# Mutations in a minibinder against a MoaD/ThiS family protein

The target is a MoaD/ThiS family protein from *Solidesulfovibrio*.

Target sequence: MSRAVSVRLLAGLARQAASAPPDGRLDLADGETVASLAARCGVDPAAVGTVLVNGRAAGPEVRLAPGDDVVFVPPITGG

Starting minibinder: SSLRIIRRLFVKMYDPEKGKPVIVVFEYEVRTGDINVMISDEDYEGKKEEAKKIFEEYINTGGSLKEIKEKLKKLFNLPVVGAEDVEEVEEENQ

The two are predicted to dock like this:
Amino acid sequence: MSRAVSVRLLAGLARQAASAPPDGRLDLADGETVASLAARCGVDPAAVGTVLVNGRAAGPEVRLAPGDDVVFVPPITGG
Amino acid sequence: SSLRIIRRLFVKMYDPEKGKPVIVVFEYEVRTGDINVMISDEDYEGKKEEAKKIFEEYINTGGSLKEIKEKLKKLFNLPVVGAEDVEEVEEENQ
């Protein structure tokens, strides 16, 4: 049984993340949340604007499930 | 492994009724022409097809960021509070 999620770090986030999975897949830890997944990828919380889980915005306390698609979006500041 | 060129338009709108942003991410893979659209709020999912057509026109005509922001503001009936258009090179075989 797969206990993995797919993870994408968009734009410059991929270059800033120290521990991002090279194949874009990460096995879930027990009780894994958006926040704990970000920490395991080495993503600086200040560098993230929005997190999408299965295409929908998700807060840091949201629990992840096997097969979830997680996308880290940088802050959007341009006009 | 091979490389792909992907162009992303990030759009941040604000929903004053919910007090929350609505994020739209457009992706365009340059070699294939494939387009993907993600909308952060399910209440706006019904606008995805029209948003995709607006983005497709923007890509095909070399339109301005100002123009697409106006069209999306009208489509979603939400103010646009930020937008960024970026192009990146990514590996396909991850």

All structures and binding effects are predicted from modelled interfaces rather than measured.

## E88M

The E88M mutant's predicted grip on the target is far looser than that of its parent, the starting design. Glu88, in binder strand 4, forms a salt bridge with target Arg15, rests against target Ala11 and hydrogen-bonds to that alanine's backbone. Methionine cannot reproduce the polar contacts, which may explain why no reliable binding mode emerges.

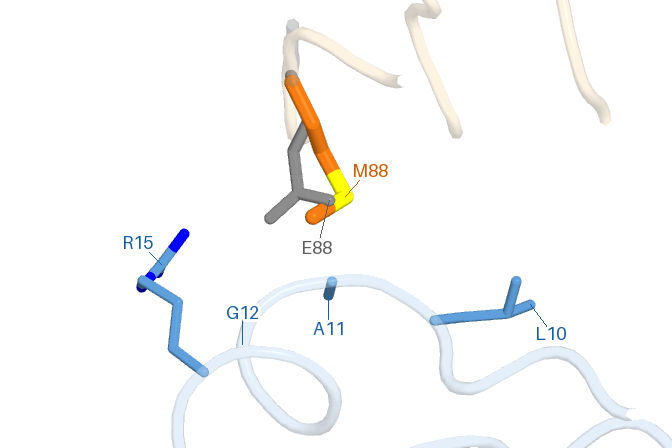
E88M laid onto the parent's pose near target Ala11 and Arg15, with the old side chain gray, the new one orange and target residues blue. Dashes in these pictures mark polar contacts in a single prediction; the discussion ignores those that don't recur across predictions.

## E27Y

The sequence containing E27Y is predicted to bind much more loosely than the parent. Glu27, in binder strand 2, forms a salt bridge with target Arg8. The mutant cannot be placed confidently, plausibly because tyrosine offers the arginine no opposite charge.

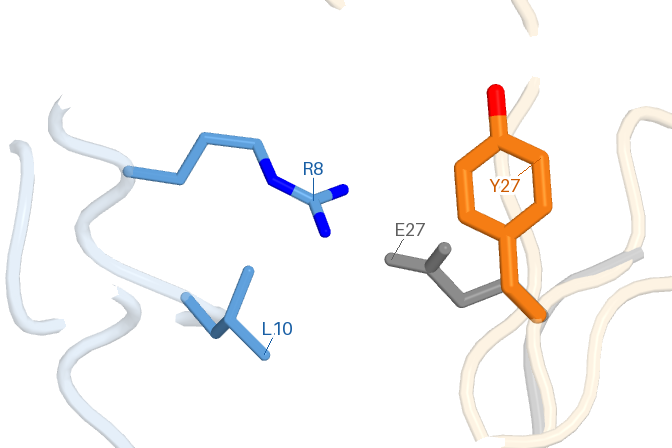
E27Y laid onto the parent's pose beside target Arg8 and Leu10.

## K12Y

The binder bearing K12Y is expected to stick less well than the parent. Lys12, in binder strand 1, lies against target Ile76. A rigid ring may fit there less easily than lysine's flexible hydrocarbon chain, although the mutant's own contacts are uncertain.

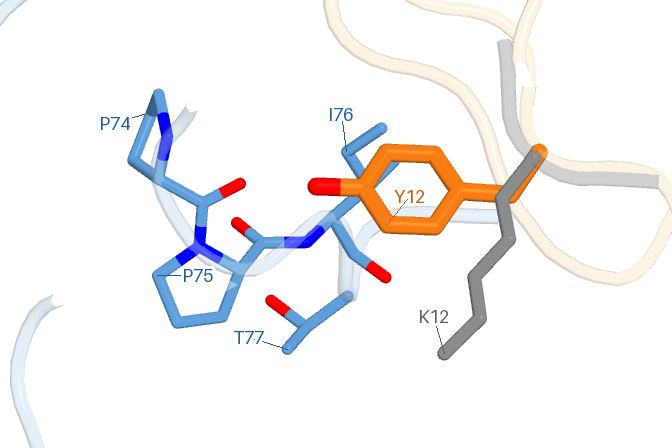
K12Y overlaid on the parent's pose near target Pro74, Pro75, Ile76 and Thr77.

## E27K/A83S

E27K/A83S is predicted to be strongly unfavorable for binding. Lysine puts a positive charge where binder Glu27 pairs with target Arg8. Ala83, in binder strand 4, makes a backbone-to-backbone hydrogen bond with target Gly78, which serine could in principle keep. Charge reversal is thus the likelier cause, but neither mutation is tested alone, and the mutant has no dependable pose.

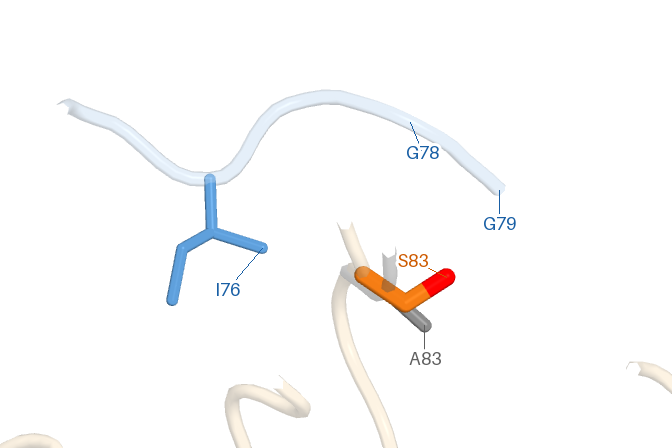
A83S laid onto the parent's pose near target Ile76, Gly78 and Gly79.

## E88R

The E88R mutant's computed grip is looser than the parent's. Arginine can donate hydrogen bonds, but it cannot replace binder Glu88 in the salt bridge with target Arg15. With the mutant's placement uncertain, the contacts do not explain why reversing the charge costs less than introducing methionine.

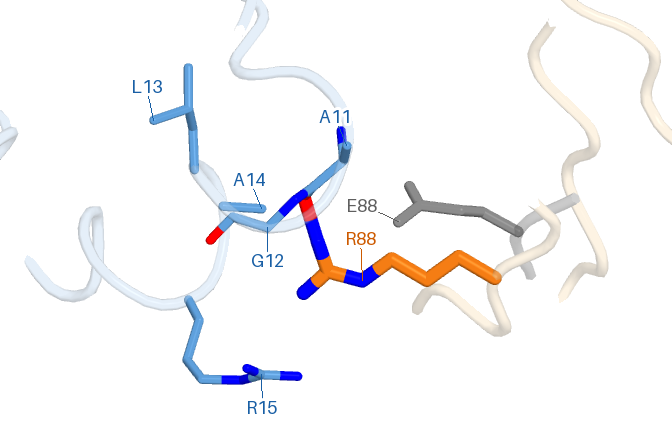
E88R with target residues Ala11 through Arg15.

## E88V

The sequence containing E88V is modelled as binding far more loosely than the parent. Valine generally suits a strand, but it lacks the carboxylate that binder Glu88 presents to target Ala11 and Arg15. No convincing complex results, suggesting that strand preference alone is insufficient here.

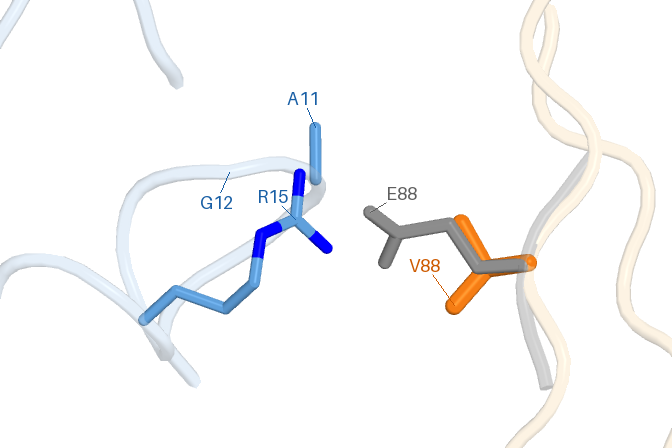
E88V overlaid on the parent's pose beside target Ala11, Gly12 and Arg15.

## F10M

The binder bearing F10M is predicted to stick better than the parent and takes its place. Phe10, in binder strand 1, contacts target Leu10, Ala11, Val73, Pro74 and Ile76, whereas Met10 concentrates on target Leu10 and Ile76. Elsewhere, binder Met38 gains contact with target Gly55, binder Ile39 gains a backbone hydrogen bond to target Arg56, and binder Glu88 loses its salt bridge with target Arg15. The flexible methionine may let strand 3 settle closer while still covering the hydrophobic patch.

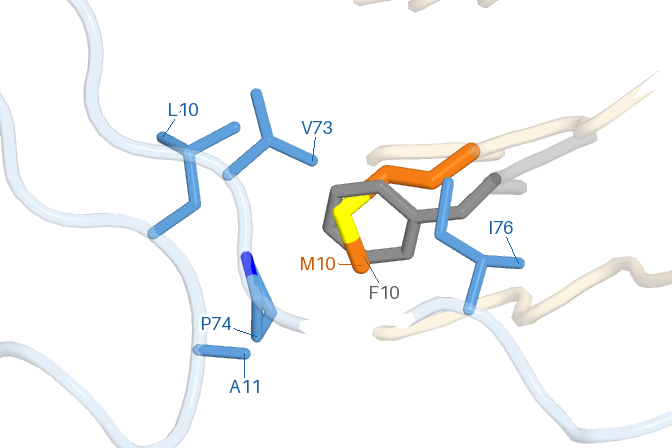
F10M among target Leu10, Ala11, Val73, Pro74 and Ile76.

## E88L

E88L is computed to be highly unfavorable for binding in the F10M parent. Here binder Glu88 keeps only its hydrogen bond to the backbone of target Ala11, yet leucine leaves the complex poorly defined. The Arg15 salt bridge therefore seems an incomplete explanation for this position's sensitivity, and the hydrogen bond may matter in its own right.

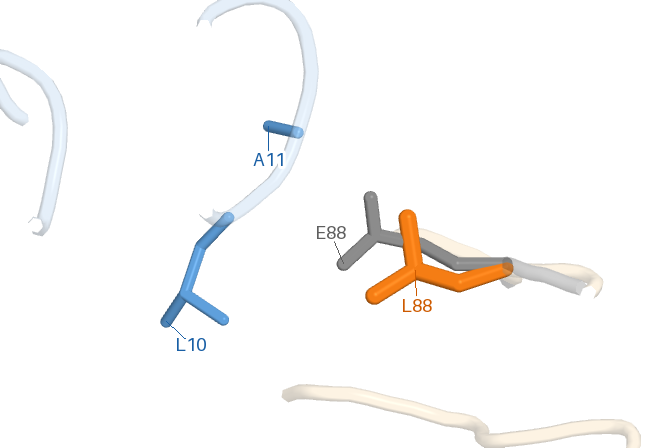
E88L laid onto the parent's pose near target Leu10 and Ala11.

## V86Y

The V86Y mutant's predicted grip is tighter than before, making F10M/V86Y the parent. Val86, in binder strand 4, has no consistent target contact, but the longer tyrosine reaches target Ala11, lying against it and hydrogen-bonding to its backbone. Binder Glu88 loses its own bond to that backbone, so Tyr86 appears to take over the anchoring role while adding nonpolar contact.

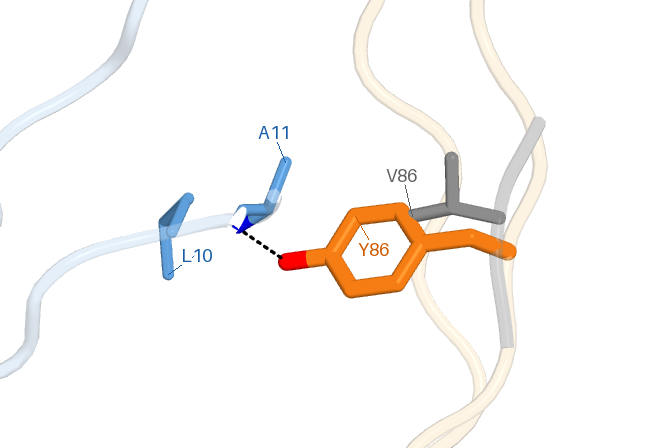
V86Y beside target Leu10 and Ala11.

## E27D

The sequence containing E27D is expected to bind far more loosely than the parent. The binder adopts a different pose, in which Asp27 merely grazes target Ile76 instead of pairing with target Arg8. Aspartate retains the charge but is one methylene shorter, suggesting that the salt bridge also requires glutamate's reach.

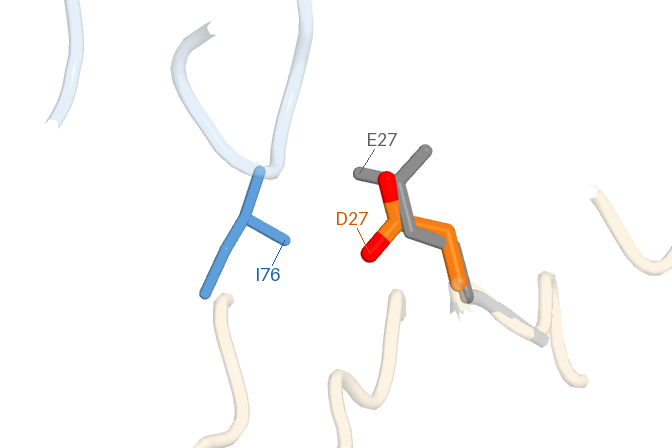
E27D near target Ile76, with the parent laid onto the mutant's pose.

## S40I

The binder bearing S40I is predicted to stick much less well than the parent. Ser40, in the loop after binder strand 3, sits against target Ala57, and their backbones share a hydrogen bond. Bulky, branched isoleucine may obstruct this close approach, though no reliable pose is available to confirm it.

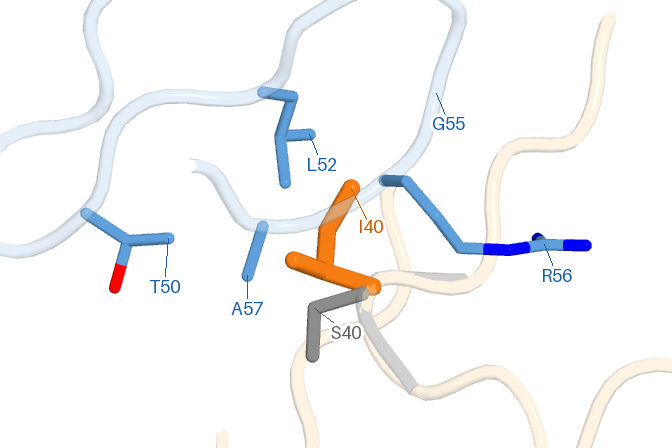
S40I overlaid on the parent's pose near target Thr50, Leu52, Gly55, Arg56 and Ala57.

## E27Y in the F10M/V86Y background

E27Y is again predicted to be very unfavorable for binding. Binder Tyr27 makes no persistent contact to replace the salt bridge with target Arg8. A potentially repulsive approach between binder Lys48 and target Arg56 also disappears, but any relief appears too small to compensate.

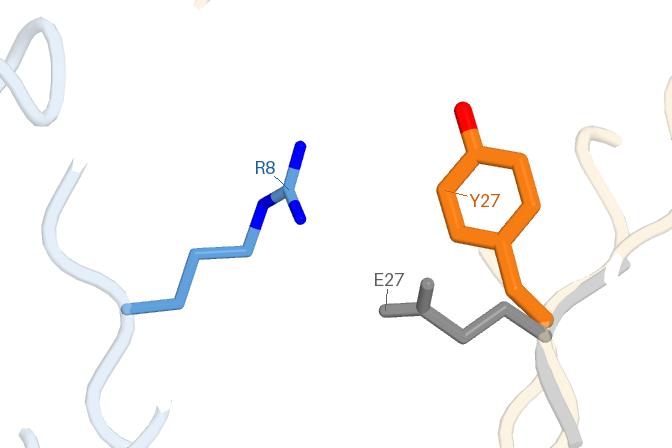
E27Y with target Arg8.

## Y14E

The Y14E mutant's modelled grip is about as tight as the parent's, and the mutation is not kept. Neither tyrosine nor glutamate at this site in binder strand 1 engages the target consistently, which probably explains why so large a chemical change is tolerated.

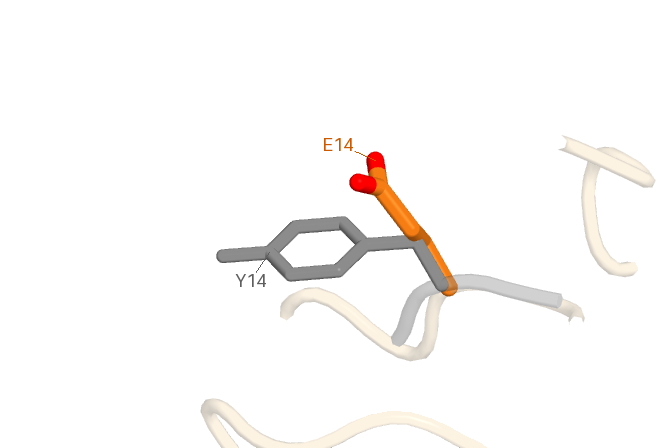
Y14E, with no target residue close enough to be drawn.

## E17K

The sequence containing E17K is predicted to bind with essentially unchanged tightness, so the parent stays. Binder residue 17 lies in a loop and makes no lasting target contact with either charge. Charge reversal seems to matter little where there is no partner.

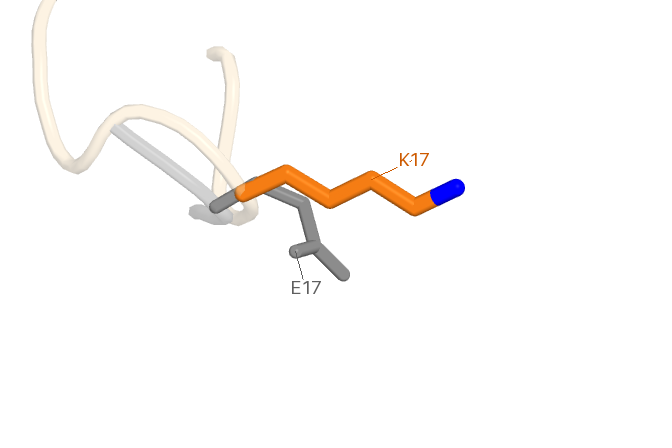
E17K, with no target residue near enough to appear.

## E45A/E90V

The binder bearing E45A/E90V is expected to stick better than the parent, and both mutations are kept. Glu45, in binder helix 1, forms a salt bridge with target Arg56, which alanine only brushes. Binder residue 90, in strand 4, has no regular target contact before or after. These contacts do not explain the gain, and neither mutation can be credited separately.

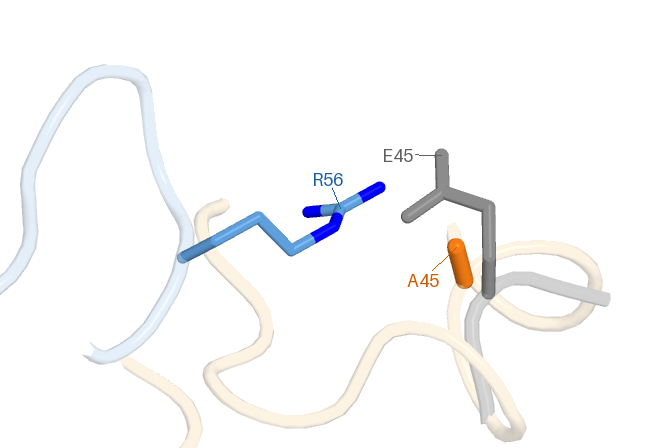
E45A beside target Arg56.

## D41E/V81R

D41E/V81R is predicted to be strongly unfavorable for binding and is not carried forward. In a binder loop, Glu41 forms a salt bridge with target Arg8, whereas Asp41 has no stable target partner. In binder strand 4, Arg81 loses valine's faint contact with target Gly78. The pose shifts, so the new bridge may come at the expense of the wider fit, but the two mutations' effects cannot be separated.

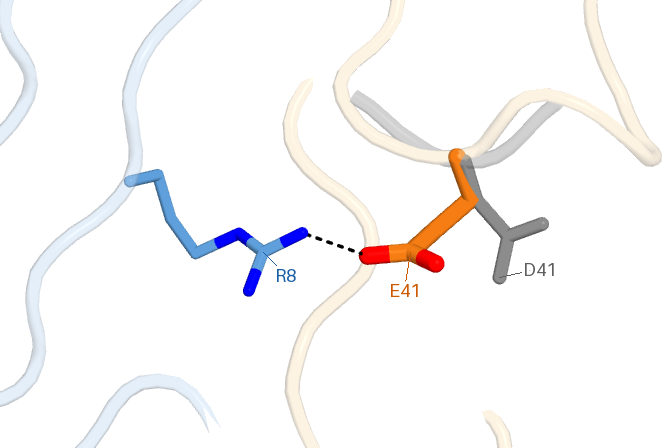
D41E near target Arg8, with the parent laid onto the mutant's pose.

## F10M/E45A/V86Y/E90V

The best design overall carries F10M/E45A/V86Y/E90V. Its interface is modelled with confidence, and its predicted binding is far stronger than that of the starting design.

Final sequence: SSLRIIRRLMVKMYDPEKGKPVIVVFEYEVRTGDINVMISDEDYAGKKEEAKKIFEEYINTGGSLKEIKEKLKKLFNLPVVGAEDYEEVVEENQ

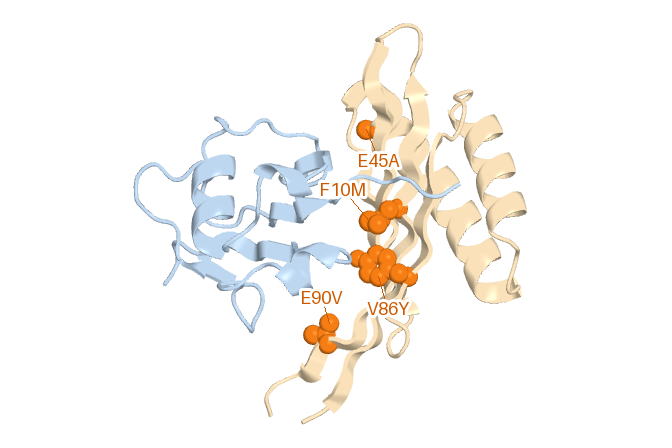
The whole final complex, with the target pale blue, the binder pale orange and side chains that differ from the start as orange spheres.

The predictions favor a binder that covers the target's hydrophobic residues. Target Leu10 is met by binder Arg8, Met10, Val25 and Tyr86, and target Ile76 by binder Met10, Lys12 and Ile23, while binder Met38 covers target Leu52, Gly55 and Val71. Flexible chains are preferred to the aromatic rings compared at binder positions 10 and 12. Position 86 instead benefits from tyrosine, which can both touch target Ala11 and hydrogen-bond to its backbone.

Around this core, the predictions favor glutamate at binder position 27, with the charge and length to pair with target Arg8. Backbone hydrogen bonds join binder Ile39, Ser40 and Ala83 to target Arg56, Ala57 and Gly78, respectively, and small serine is much preferred to isoleucine at position 40. Binder Glu88 is safest retained, although its replacements are all tested without Tyr86. The changes to avoid are those that shorten or neutralize Glu27, crowd Ser40, or add a salt bridge while displacing the binder.